# Side-chain edits at the interface between a nanobody and a peptidylprolyl isomerase

The target is a mammalian peptidylprolyl isomerase of the FKBP family, enzymes that interconvert cis and trans peptide bonds preceding proline. The binder is a nanobody (VHH).

Target sequence: MGVQVETISPGDGRTFPKRGQTCVVHYTGMLEDGKKFDSSRDRNKPFKFMLGKQEVIRGWEEGVAQMSVGQRAKLTISPDYAYGATGHPGIIPPNATLVFDVELLKLE

Starting nanobody sequence: QLQLVESGGGLVQAGGSMRLSCAASGTIIFWPMGWHRQAPGKQRELVAKIVGGSTTYDDSVKGRFTISRDNTKNTVYLQMNSLKVEDTAVYYCAAKSPVDRRGDYWGQGTQVTVSS

Structure prediction before any mutation:
């Protein structure tokens, strides 16, 4: 059922992303068993995407929109909000639940 | 965002060998990676890709080119043997992000020129 957002560290509680704003995040992506498949922290470079443009999977669109600036959260994303039955060959198997550790650094 | 930098291109005589490198600015261990090329006046075409442990090659390069990956160096290679004049092109490295759905990340390309 979609995306569950669990706070790891609180944000400011008042500055939330709006459609058309660029979210600047650090993330670590894992399979349900904890196996890491990607991380912006390993690259030492934040990832940027514009909210509302489908630049990322639906779980990120809905999950990050619930985060305030400075917040770090665990996003648990069901397959239908991620890569579904297709998966991402070589990385994410079909029908995989994904777990992301996401920190919303700033909005631009 | 991830940066990709190709190197190793240059001038080589037909029948020769050359190895291209694609260095990533960060960890790409699990990313689908590929090499593409664009000859003068032609559209860019896939040459080789590596997805997980599987490799795929265009028919025109099978048996001559080998894609490989060194995850400790965040680098993908294209070993090109038995080069032909028809292999002359700008070669581009591409990476497919598991989170960024805007499209592939591309390097700036490296020129390979095969002379007879």
């Amino acid at each position: 059922m979609g995306v569950q957002v669990e706070t790891i560290s609180p944000g400011d509680g008042r500055t939330f992303p709006k459609r058309g704003q660029t979210c600047v995040v650090h993330y670590t992506g894992m399979l349900e068993d904890g196996k890491k498949f990607d991380s912006s922290r390993d690259r030492n470079k934040p990832f940027k995407f514009m909210l509302g443009k489908q630049e990322v999977i639906r779980g990120w669109e809905e999950g990050v929109a619930q985060m305030s600036v400075g917040q770090r959260a665990k996003l648990t994303i069901s397959p239908d909000y991620a890569y579904g039955a297709t998966g991402h060959p070589g990385i994410i198997p079909p029908n995989a639940t994904l777990v992301f550790d996401v920190e919303l650094l700033k909005l631009e | 965002q991830l940066q990709l930098v190709e190197s190793g291109g240059g001038l080589v005589q037909a029948g020769g060998s050359m190895r291209l490198s694609c260095a990533a600015s960060g960890t790409i261990i699990f990313w689908p990676m590929g090499w593409h090329r664009q000859a003068p006046g032609k559209q860019r075409e896939l040459v080789a890709k590596i997805v997980g442990g599987s490799t795929t090659y265009d028919d025109s390069v099978k048996g001559r080119f080998t894609i490989s990956r060194d995850n400790t160096k965040n680098t993908v290679y294209l070993q090109m043997n038995s080069l032909k004049v028809e292999d002359t092109a700008v070669y581009y490295c591409a990476a497919k992000s598991p989170v960024d759905r805007r499209g592939d990340y591309w390097g700036q390309g490296t020129q390979v020129t095969v002379s007879s």

Numbering runs sequentially along each chain and follows no antibody scheme. The site on the target is a hydrophobic pocket lined by Tyr27, Phe37, Phe47, Val56, Ile57, Trp60, Tyr83 and Phe100. Around it lie the charged Lys36, Asp38, Asp42, Arg43 and Glu55, and a loop running from His88 to Ile92.

All structures and effects described here come from computation, and none is measured experimentally. Each mutant is built on and compared with the current lead, which is initially the starting nanobody. Edits always refer to the binder.

## Mutant 1: Pro98Ile/Tyr105Ile

From what the model says, Pro98Ile/Tyr105Ile in CDR3 likely diminishes binding greatly. In the current lead, Pro98 rests against target Phe37, Asp38 and Ile91, and its backbone hydrogen-bonds to target Tyr83. Binder Tyr105 only grazes target Phe47. The mutant cannot be placed reliably, perhaps because proline's ring shapes the loop, though neither edit is tested alone.

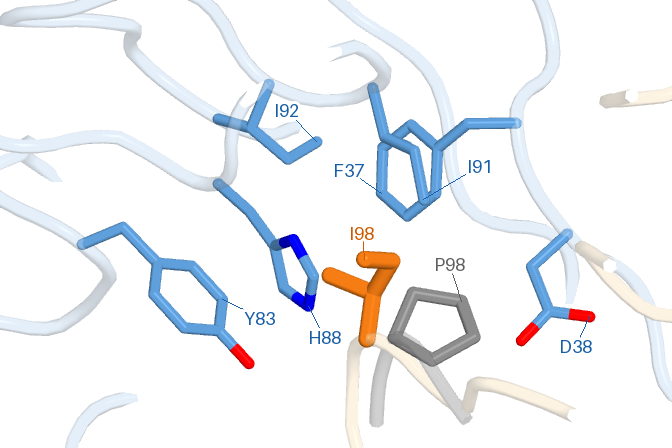
Pro98Ile near target Phe37, Asp38, Tyr83 and Ile91, with the old side chain gray, the new one orange and target residues blue. In every panel, a dashed line is a polar contact in that particular model; the text counts only contacts that most of the models share.

## Mutant 2: Phe30Tyr/Val51Ile

Phe30Tyr/Val51Ile is predicted to render the binder more potent at binding the target, and this mutant becomes the current lead. In CDR1, Tyr30 keeps phenylalanine's contact with target Phe37 but loses Lys36. In CDR2, the larger Ile51 meets target Gly90 as valine does. These contacts do not explain the gain.

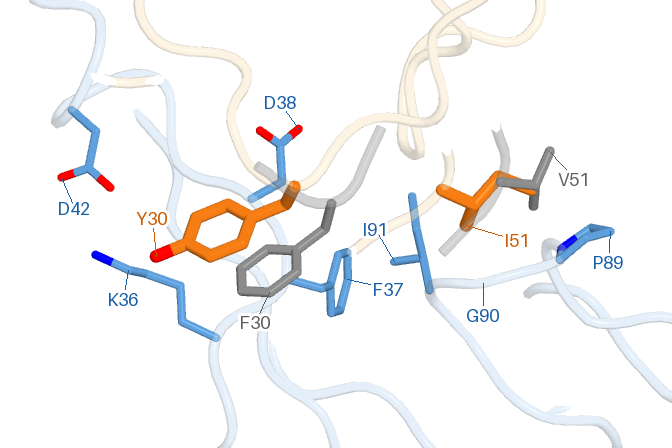
Phe30Tyr/Val51Ile with target Lys36, Phe37, Pro89 and Gly90.

## Mutant 3: Trp31Tyr

Judged against the current lead, the Trp31Tyr mutant's predicted hold on the target is far looser. Trp31 in CDR1 lies against target Asp38 and hydrogen-bonds to it, whereas tyrosine yields no dependable complex. Tyrosine is also an aromatic hydrogen-bond donor, so the indole's particular size and geometry probably matter.

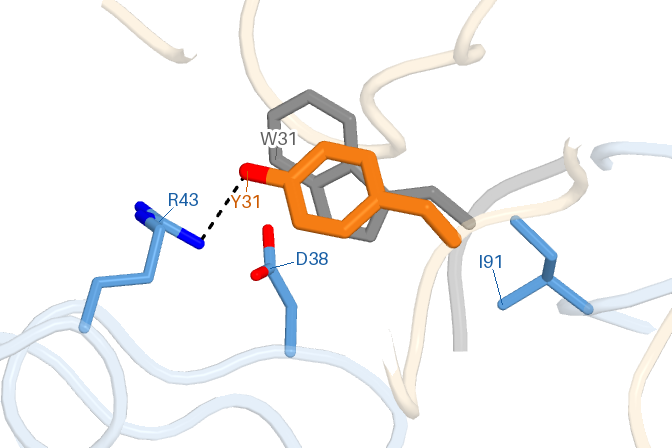
Trp31Tyr with target Asp38, Arg43 and Ile91.

## Mutant 4: Trp31Tyr/Val99Ile

Trp31Tyr/Val99Ile is computed to be strongly unfavorable, and the binding mode becomes uncertain. Val99 of CDR3 ordinarily reaches into the pocket among target Tyr27, Phe47, Trp60 and Phe100. Since Trp31Tyr is already very damaging alone, the result cannot show whether isoleucine's extra carbon fits there.

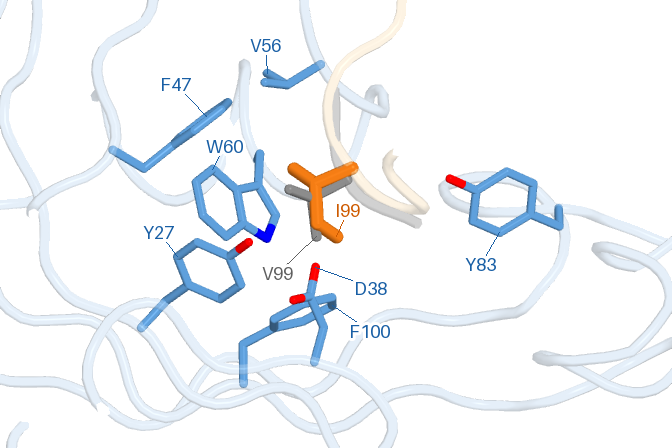
Val99Ile among target Tyr27, Phe47, Trp60 and Phe100.

## Mutant 5: Ser97Asn

According to the model, Ser97Asn likely weakens binding severely. Ser97 in CDR3 hydrogen-bonds to target His88 through its backbone. Asparagine could in principle do the same, yet no convincing complex emerges, which suggests that the loop needs a small side chain here.

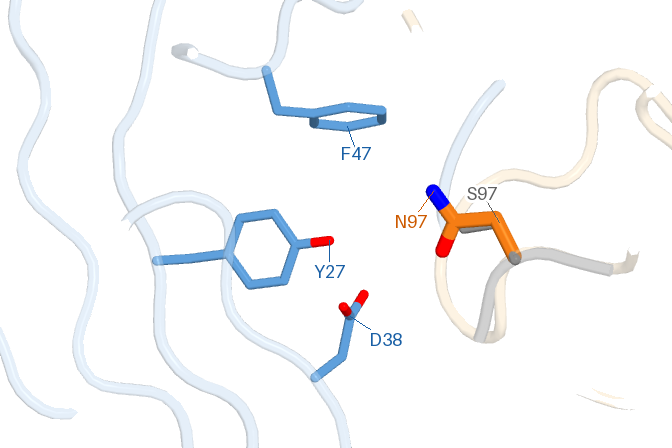
Ser97Asn with target Tyr27, Asp38 and Phe47.

## Mutant 6: Arg101Leu/Asp104Pro

Arg101Leu/Asp104Pro in CDR3 is expected to make the nanobody a more potent binder, and both edits are carried forward. Leu101 preserves arginine's backbone-to-backbone hydrogen bond with target Glu55 and its contacts with Glu55, Val56 and Ile57, while adding Tyr83. Binder position 104 makes no lasting contact before or after. Elsewhere, binder Thr27 gains a backbone hydrogen bond to target Arg43.

Leucine plausibly suits this largely nonpolar patch, and proline may stiffen the loop, but their contributions are not separated.

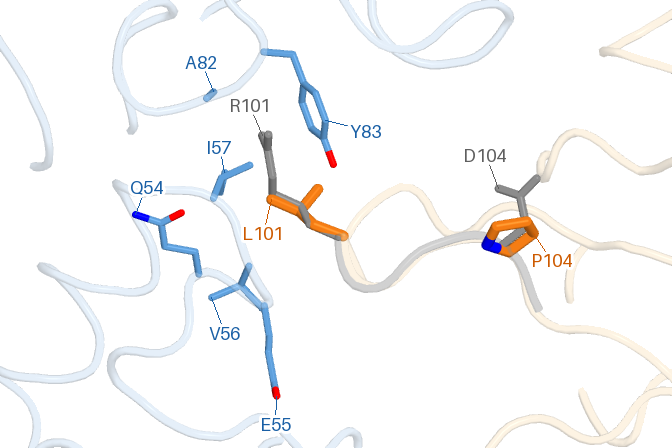
Arg101Leu/Asp104Pro with target Glu55, Val56, Ile57 and Tyr83.

## Mutant 7: Leu101Thr/Tyr105Arg

The Leu101Thr/Tyr105Arg mutant's modelled grip is much looser than the current lead's, with no trustworthy placement. The shorter, polar threonine may cover target Val56, Ile57 and Tyr83 less well than leucine. The new charge at binder position 105, near target Phe47, could also contribute.

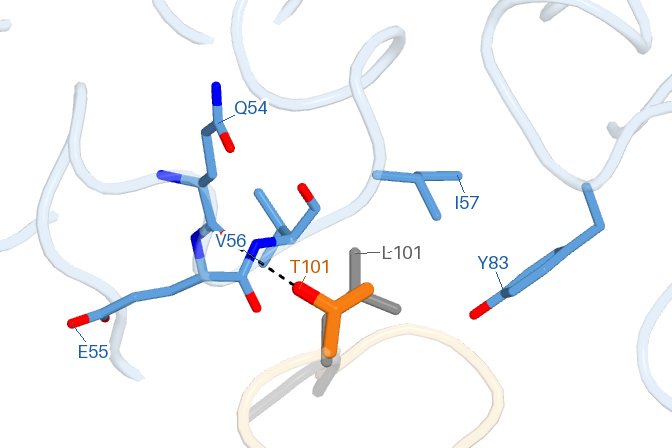
Leu101Thr with target Glu55, Val56, Ile57 and Tyr83.

## Mutant 8: Pro32Asn/Pro98Phe

For Pro32Asn/Pro98Phe, the prediction is highly unfavorable. In the current lead, Pro32 of CDR1 sits against target His88 and Ile91, and Pro98 also meets Ile91. The mutant has no well-defined docking geometry. Both edits free the backbone and phenylalanine adds bulk, so lost rigidity and crowding are both possible causes.

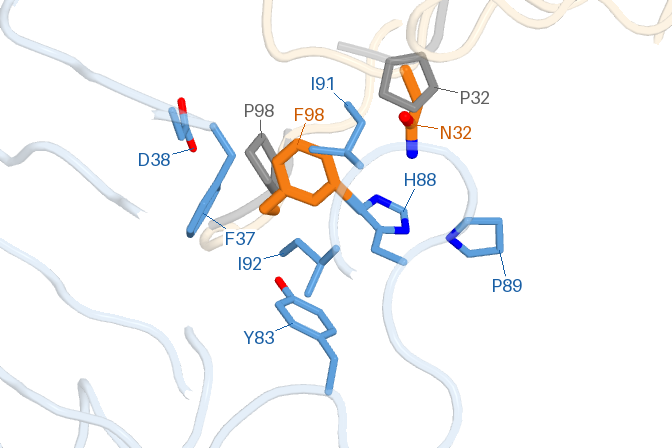
Pro32Asn/Pro98Phe with target Phe37, Tyr83, His88 and Ile91.

## Mutant 9: Trp31Asn/Val99Tyr

The model indicates that Trp31Asn/Val99Tyr likely reduces binding sharply, and it finds no reliable complex. Asparagine removes the broad ring that covers target Asp38, while tyrosine may be too large for valine's place in the aromatic pocket. Either edit could account for the loss.

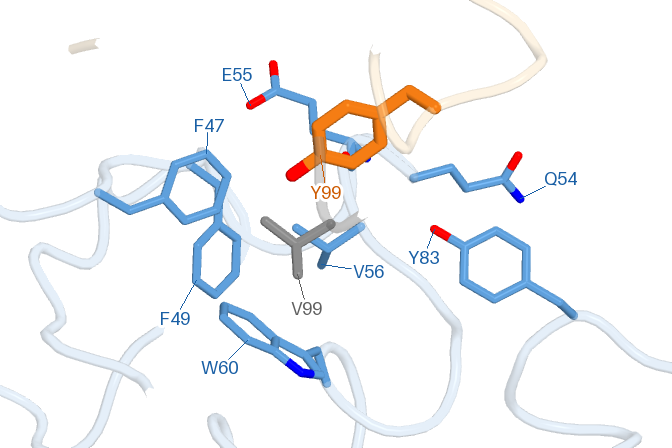
Val99Tyr, laid onto the earlier design's pose, with target Phe47, Val56, Trp60 and Tyr83.

## Mutant 10: Ser97His

Ser97His is predicted to leave the binder far less potent than the current lead. Histidine hydrogen-bonds to target Tyr27 and touches Phe47, but the backbone bond to target His88 disappears. Binder Thr27 also loses target Asp42 and Arg43, and binder Trp31 no longer lies flush against target Asp38. The larger side chain seems to gain its contacts by displacing CDR1.

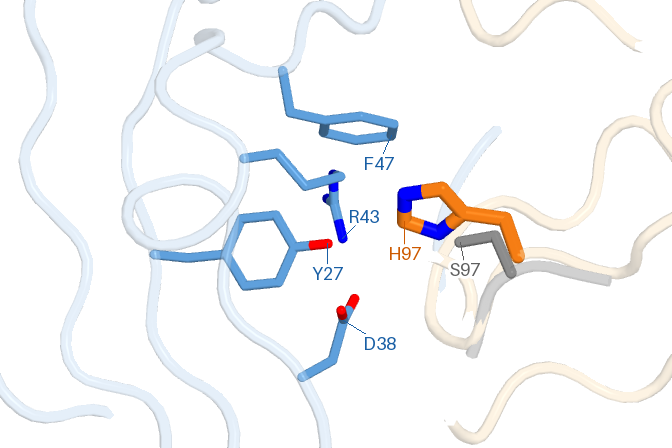
Ser97His with target Tyr27, Asp38, Arg43 and Phe47.

## Mutant 11: Tyr30Phe/Asp100Arg

With Tyr30Phe/Asp100Arg, the computed hold on the target is far looser and the binder's placement is unresolved. The first edit restores the starting residue beside target Phe37. The second puts a long cation in place of a short acid that rests on target Phe47. Because the starting nanobody docks with Phe30, Asp100Arg is the likelier cause.

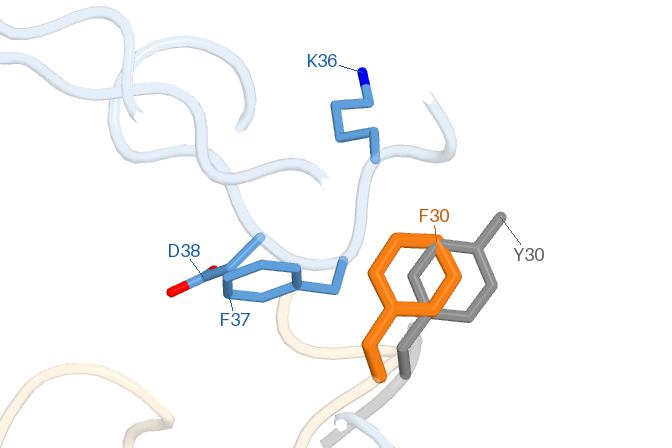
Tyr30Phe with target Lys36, Phe37 and Asp38.

## Mutant 12: Tyr30Asn

Tyr30Asn is predicted to be strongly favorable, and this mutant becomes the current lead. Asparagine gives up tyrosine's contact with target Phe37 and only brushes Gly90 and Ile91. Its neighbor, binder Ile29, now settles against target Lys36 and Phe37. The benefit is therefore probably indirect: removing the ring may let CDR1 rearrange and present a better-fitting hydrophobic side chain.

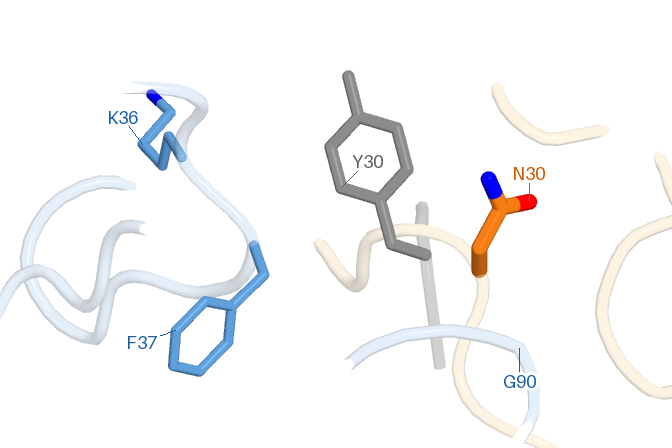
Tyr30Asn with target Lys36, Phe37 and Gly90.

## Mutant 13: Asp100Leu

By the model's account, Asp100Leu in CDR3 likely diminishes binding greatly. Leucine retains the contact with target Phe47 and adds Glu55. However, binder Ile29 leaves target Lys36 and Phe37, and binder Arg102 loses its hydrogen bond to the backbone of target Lys48. Aspartate may support a loop conformation on which other contacts depend.

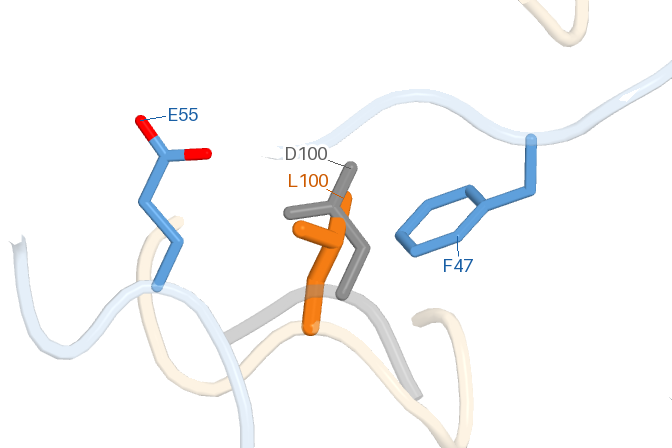
Asp100Leu with target Phe47 and Glu55.

## Mutant 14: Ser97Tyr/Asp100Phe

Ser97Tyr/Asp100Phe is expected to render the binder much less potent. Both new rings meet target Phe47, and binder Phe100 also reaches target Glu55, but position 97 loses its bond to target His88. Binder Gln1, Leu2 and Val99 gain contacts with target Pro46, Arg43 and Tyr83, respectively. Meanwhile, binder Thr27 loses target Asp42 and Arg43, and binder Ile29 loses target Lys36. As with Ser97His and Asp100Leu, the binder appears to shift at the expense of CDR1.

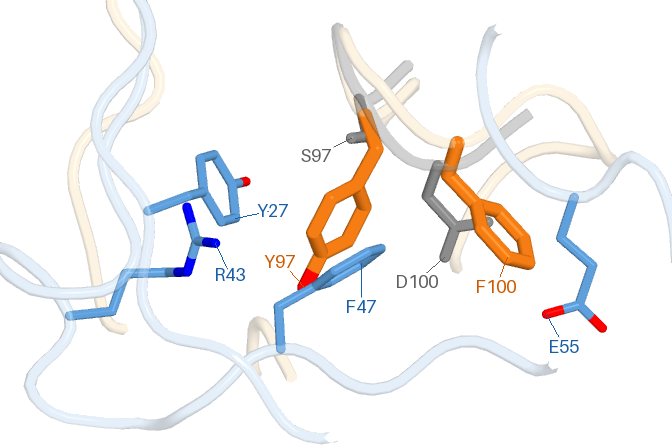
Ser97Tyr/Asp100Phe with target Tyr27, Arg43, Phe47 and Glu55.

## Mutant 15: Trp31Leu

Relative to the current lead, the Trp31Leu mutant's predicted hold is much looser. Leucine cannot make the indole's hydrogen bond to target Asp38 and only skims Asp38 and Arg43. Binder Ile51 gains target Gly90, but binder Thr27 loses its bond to target Arg43, and binder Ile29 loses its packing. Tryptophan thus appears to anchor the surrounding loop.

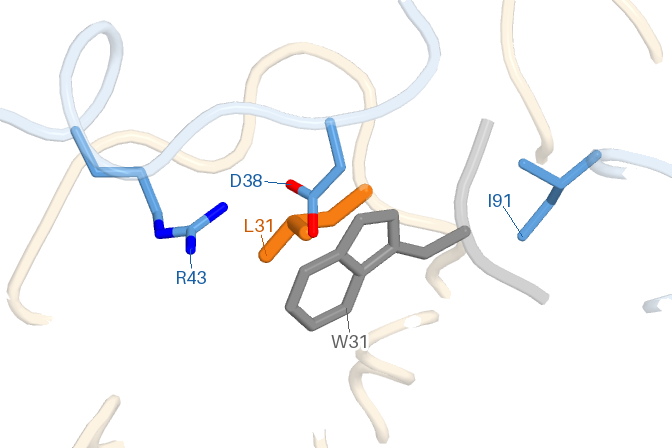
Trp31Leu with target Asp38, Arg43 and Ile91.

## Mutant 16: Ile29Thr/Leu101Arg

The computed effect of Ile29Thr/Leu101Arg on binding is unfavorable. Thr29 does not maintain isoleucine's contacts with target Lys36 and Phe37, and Arg101 keeps all of leucine's partners except target Tyr83. The backbone bond to target His88 passes from binder Ser97 to Lys96, and binder Thr27 gains a hydrogen bond to target Asp42. Reduced nonpolar packing at either edited position could explain the decline.

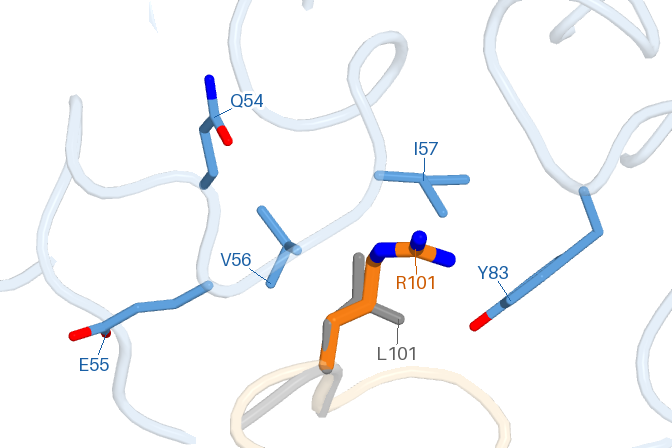
Leu101Arg with target Glu55, Val56, Ile57 and Tyr83.

## Mutant 17: Arg102Ser

From what the model says, Arg102Ser in CDR3 likely has little or no effect on binding, and the current lead is retained. Serine still touches target Glu55 but loses arginine's salt bridge to it, along with the hydrogen bond to the backbone of target Lys48. Such polar bonds may contribute little at the rim of the site, where water competes for them.

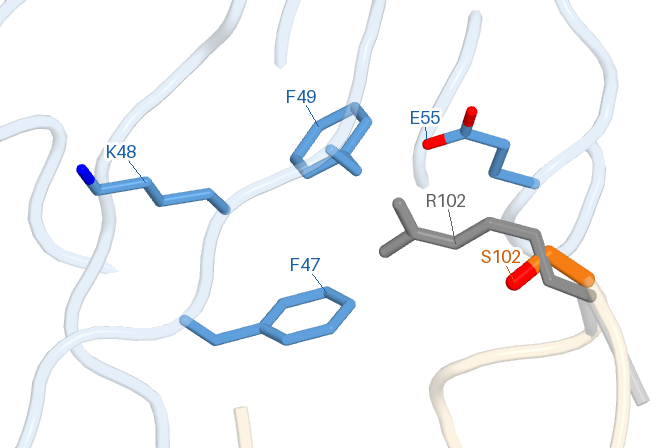
Arg102Ser with target Phe47, Lys48 and Glu55.

## Mutant 18: Ile29Tyr/Tyr105Phe

Ile29Tyr/Tyr105Phe is predicted to make the binder less potent. Tyr29 keeps target Lys36 and Phe37, extends to Asp38, Ser39 and Asp42, and hydrogen-bonds to Asp42. Binder Trp31 gains target Arg43, while position 105 loses its faint contact with target Phe47. The broader interface does not explain the decline, and neither edit can be singled out.

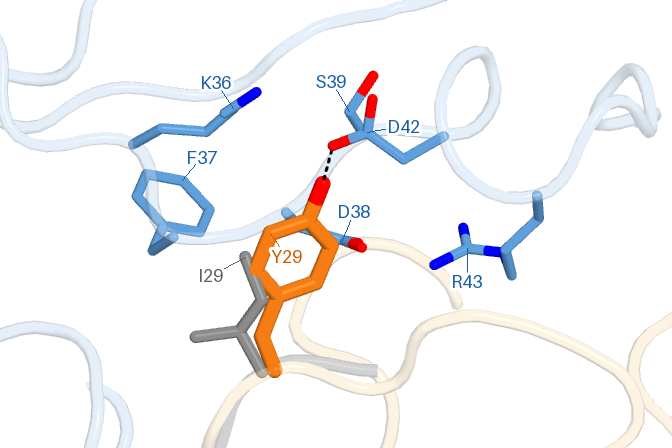
Ile29Tyr with target Lys36, Phe37, Asp38, Ser39 and Asp42.

## Mutant 19: Lys96Asp/Arg102His

Judged against the current lead, the Lys96Asp/Arg102His mutant's modelled hold is looser. In CDR3, Asp96 grazes target His88 as lysine does, and also brushes Ile91. His102 still touches target Glu55 but lacks arginine's polar bonds. Since Arg102Ser loses those bonds without evident cost, the charge reversal at 96 is the likelier cause, although an effect of histidine itself is not excluded.

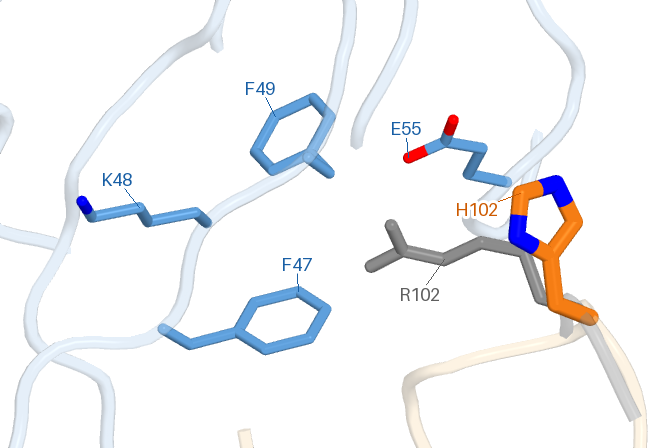
Arg102His with target Phe47, Lys48 and Glu55.

## The best design and what the target favors

Mutant 12 ranks highest overall and is predicted to bind far better than the starting nanobody, from which it differs by Phe30Asn/Val51Ile/Arg101Leu/Asp104Pro. Its interface is modelled with confidence.

Final nanobody sequence: QLQLVESGGGLVQAGGSMRLSCAASGTIINWPMGWHRQAPGKQRELVAKIIGGSTTYDDSVKGRFTISRDNTKNTVYLQMNSLKVEDTAVYYCAAKSPVDLRGPYWGQGTQVTVSS

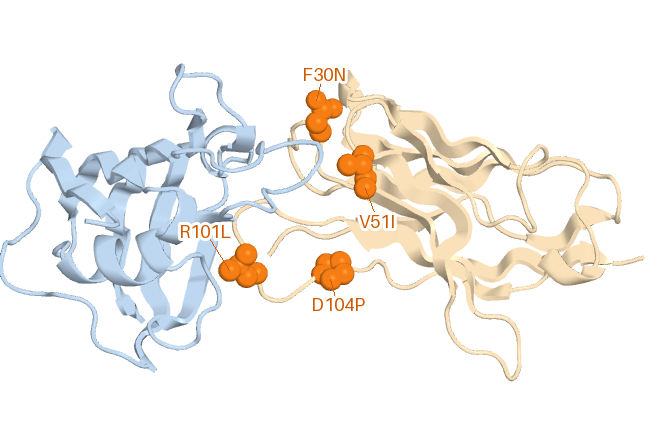
The whole final complex, with the target pale blue, the binder pale orange and side chains that differ from the start as orange spheres.

The predictions favor a CDR3 that brings compact, nonpolar side chains to the pocket: Pro98 against target Phe37 and Ile91, Val99 among the aromatic rings, and Leu101 over target Val56, Ile57 and Tyr83. These preferences rest on paired edits, as do those for binder Pro32, Ile51, Lys96 and Pro104. Single edits give more direct support for a small serine at 97 and aspartate at 100, whereas the salt bridge from binder Arg102 appears dispensable.

In CDR1, the predictions favor tryptophan at 31 to cover and hydrogen-bond to target Asp38. They prefer asparagine to tyrosine at 30, with binder Ile29 taking up the surface of target Lys36 and Phe37.

They disfavor smaller replacements for binder Trp31, larger residues at 97 and bulky substitutes for binder Asp100. In particular, they argue against adding CDR3 contacts at the cost of those that CDR1 makes along the rim.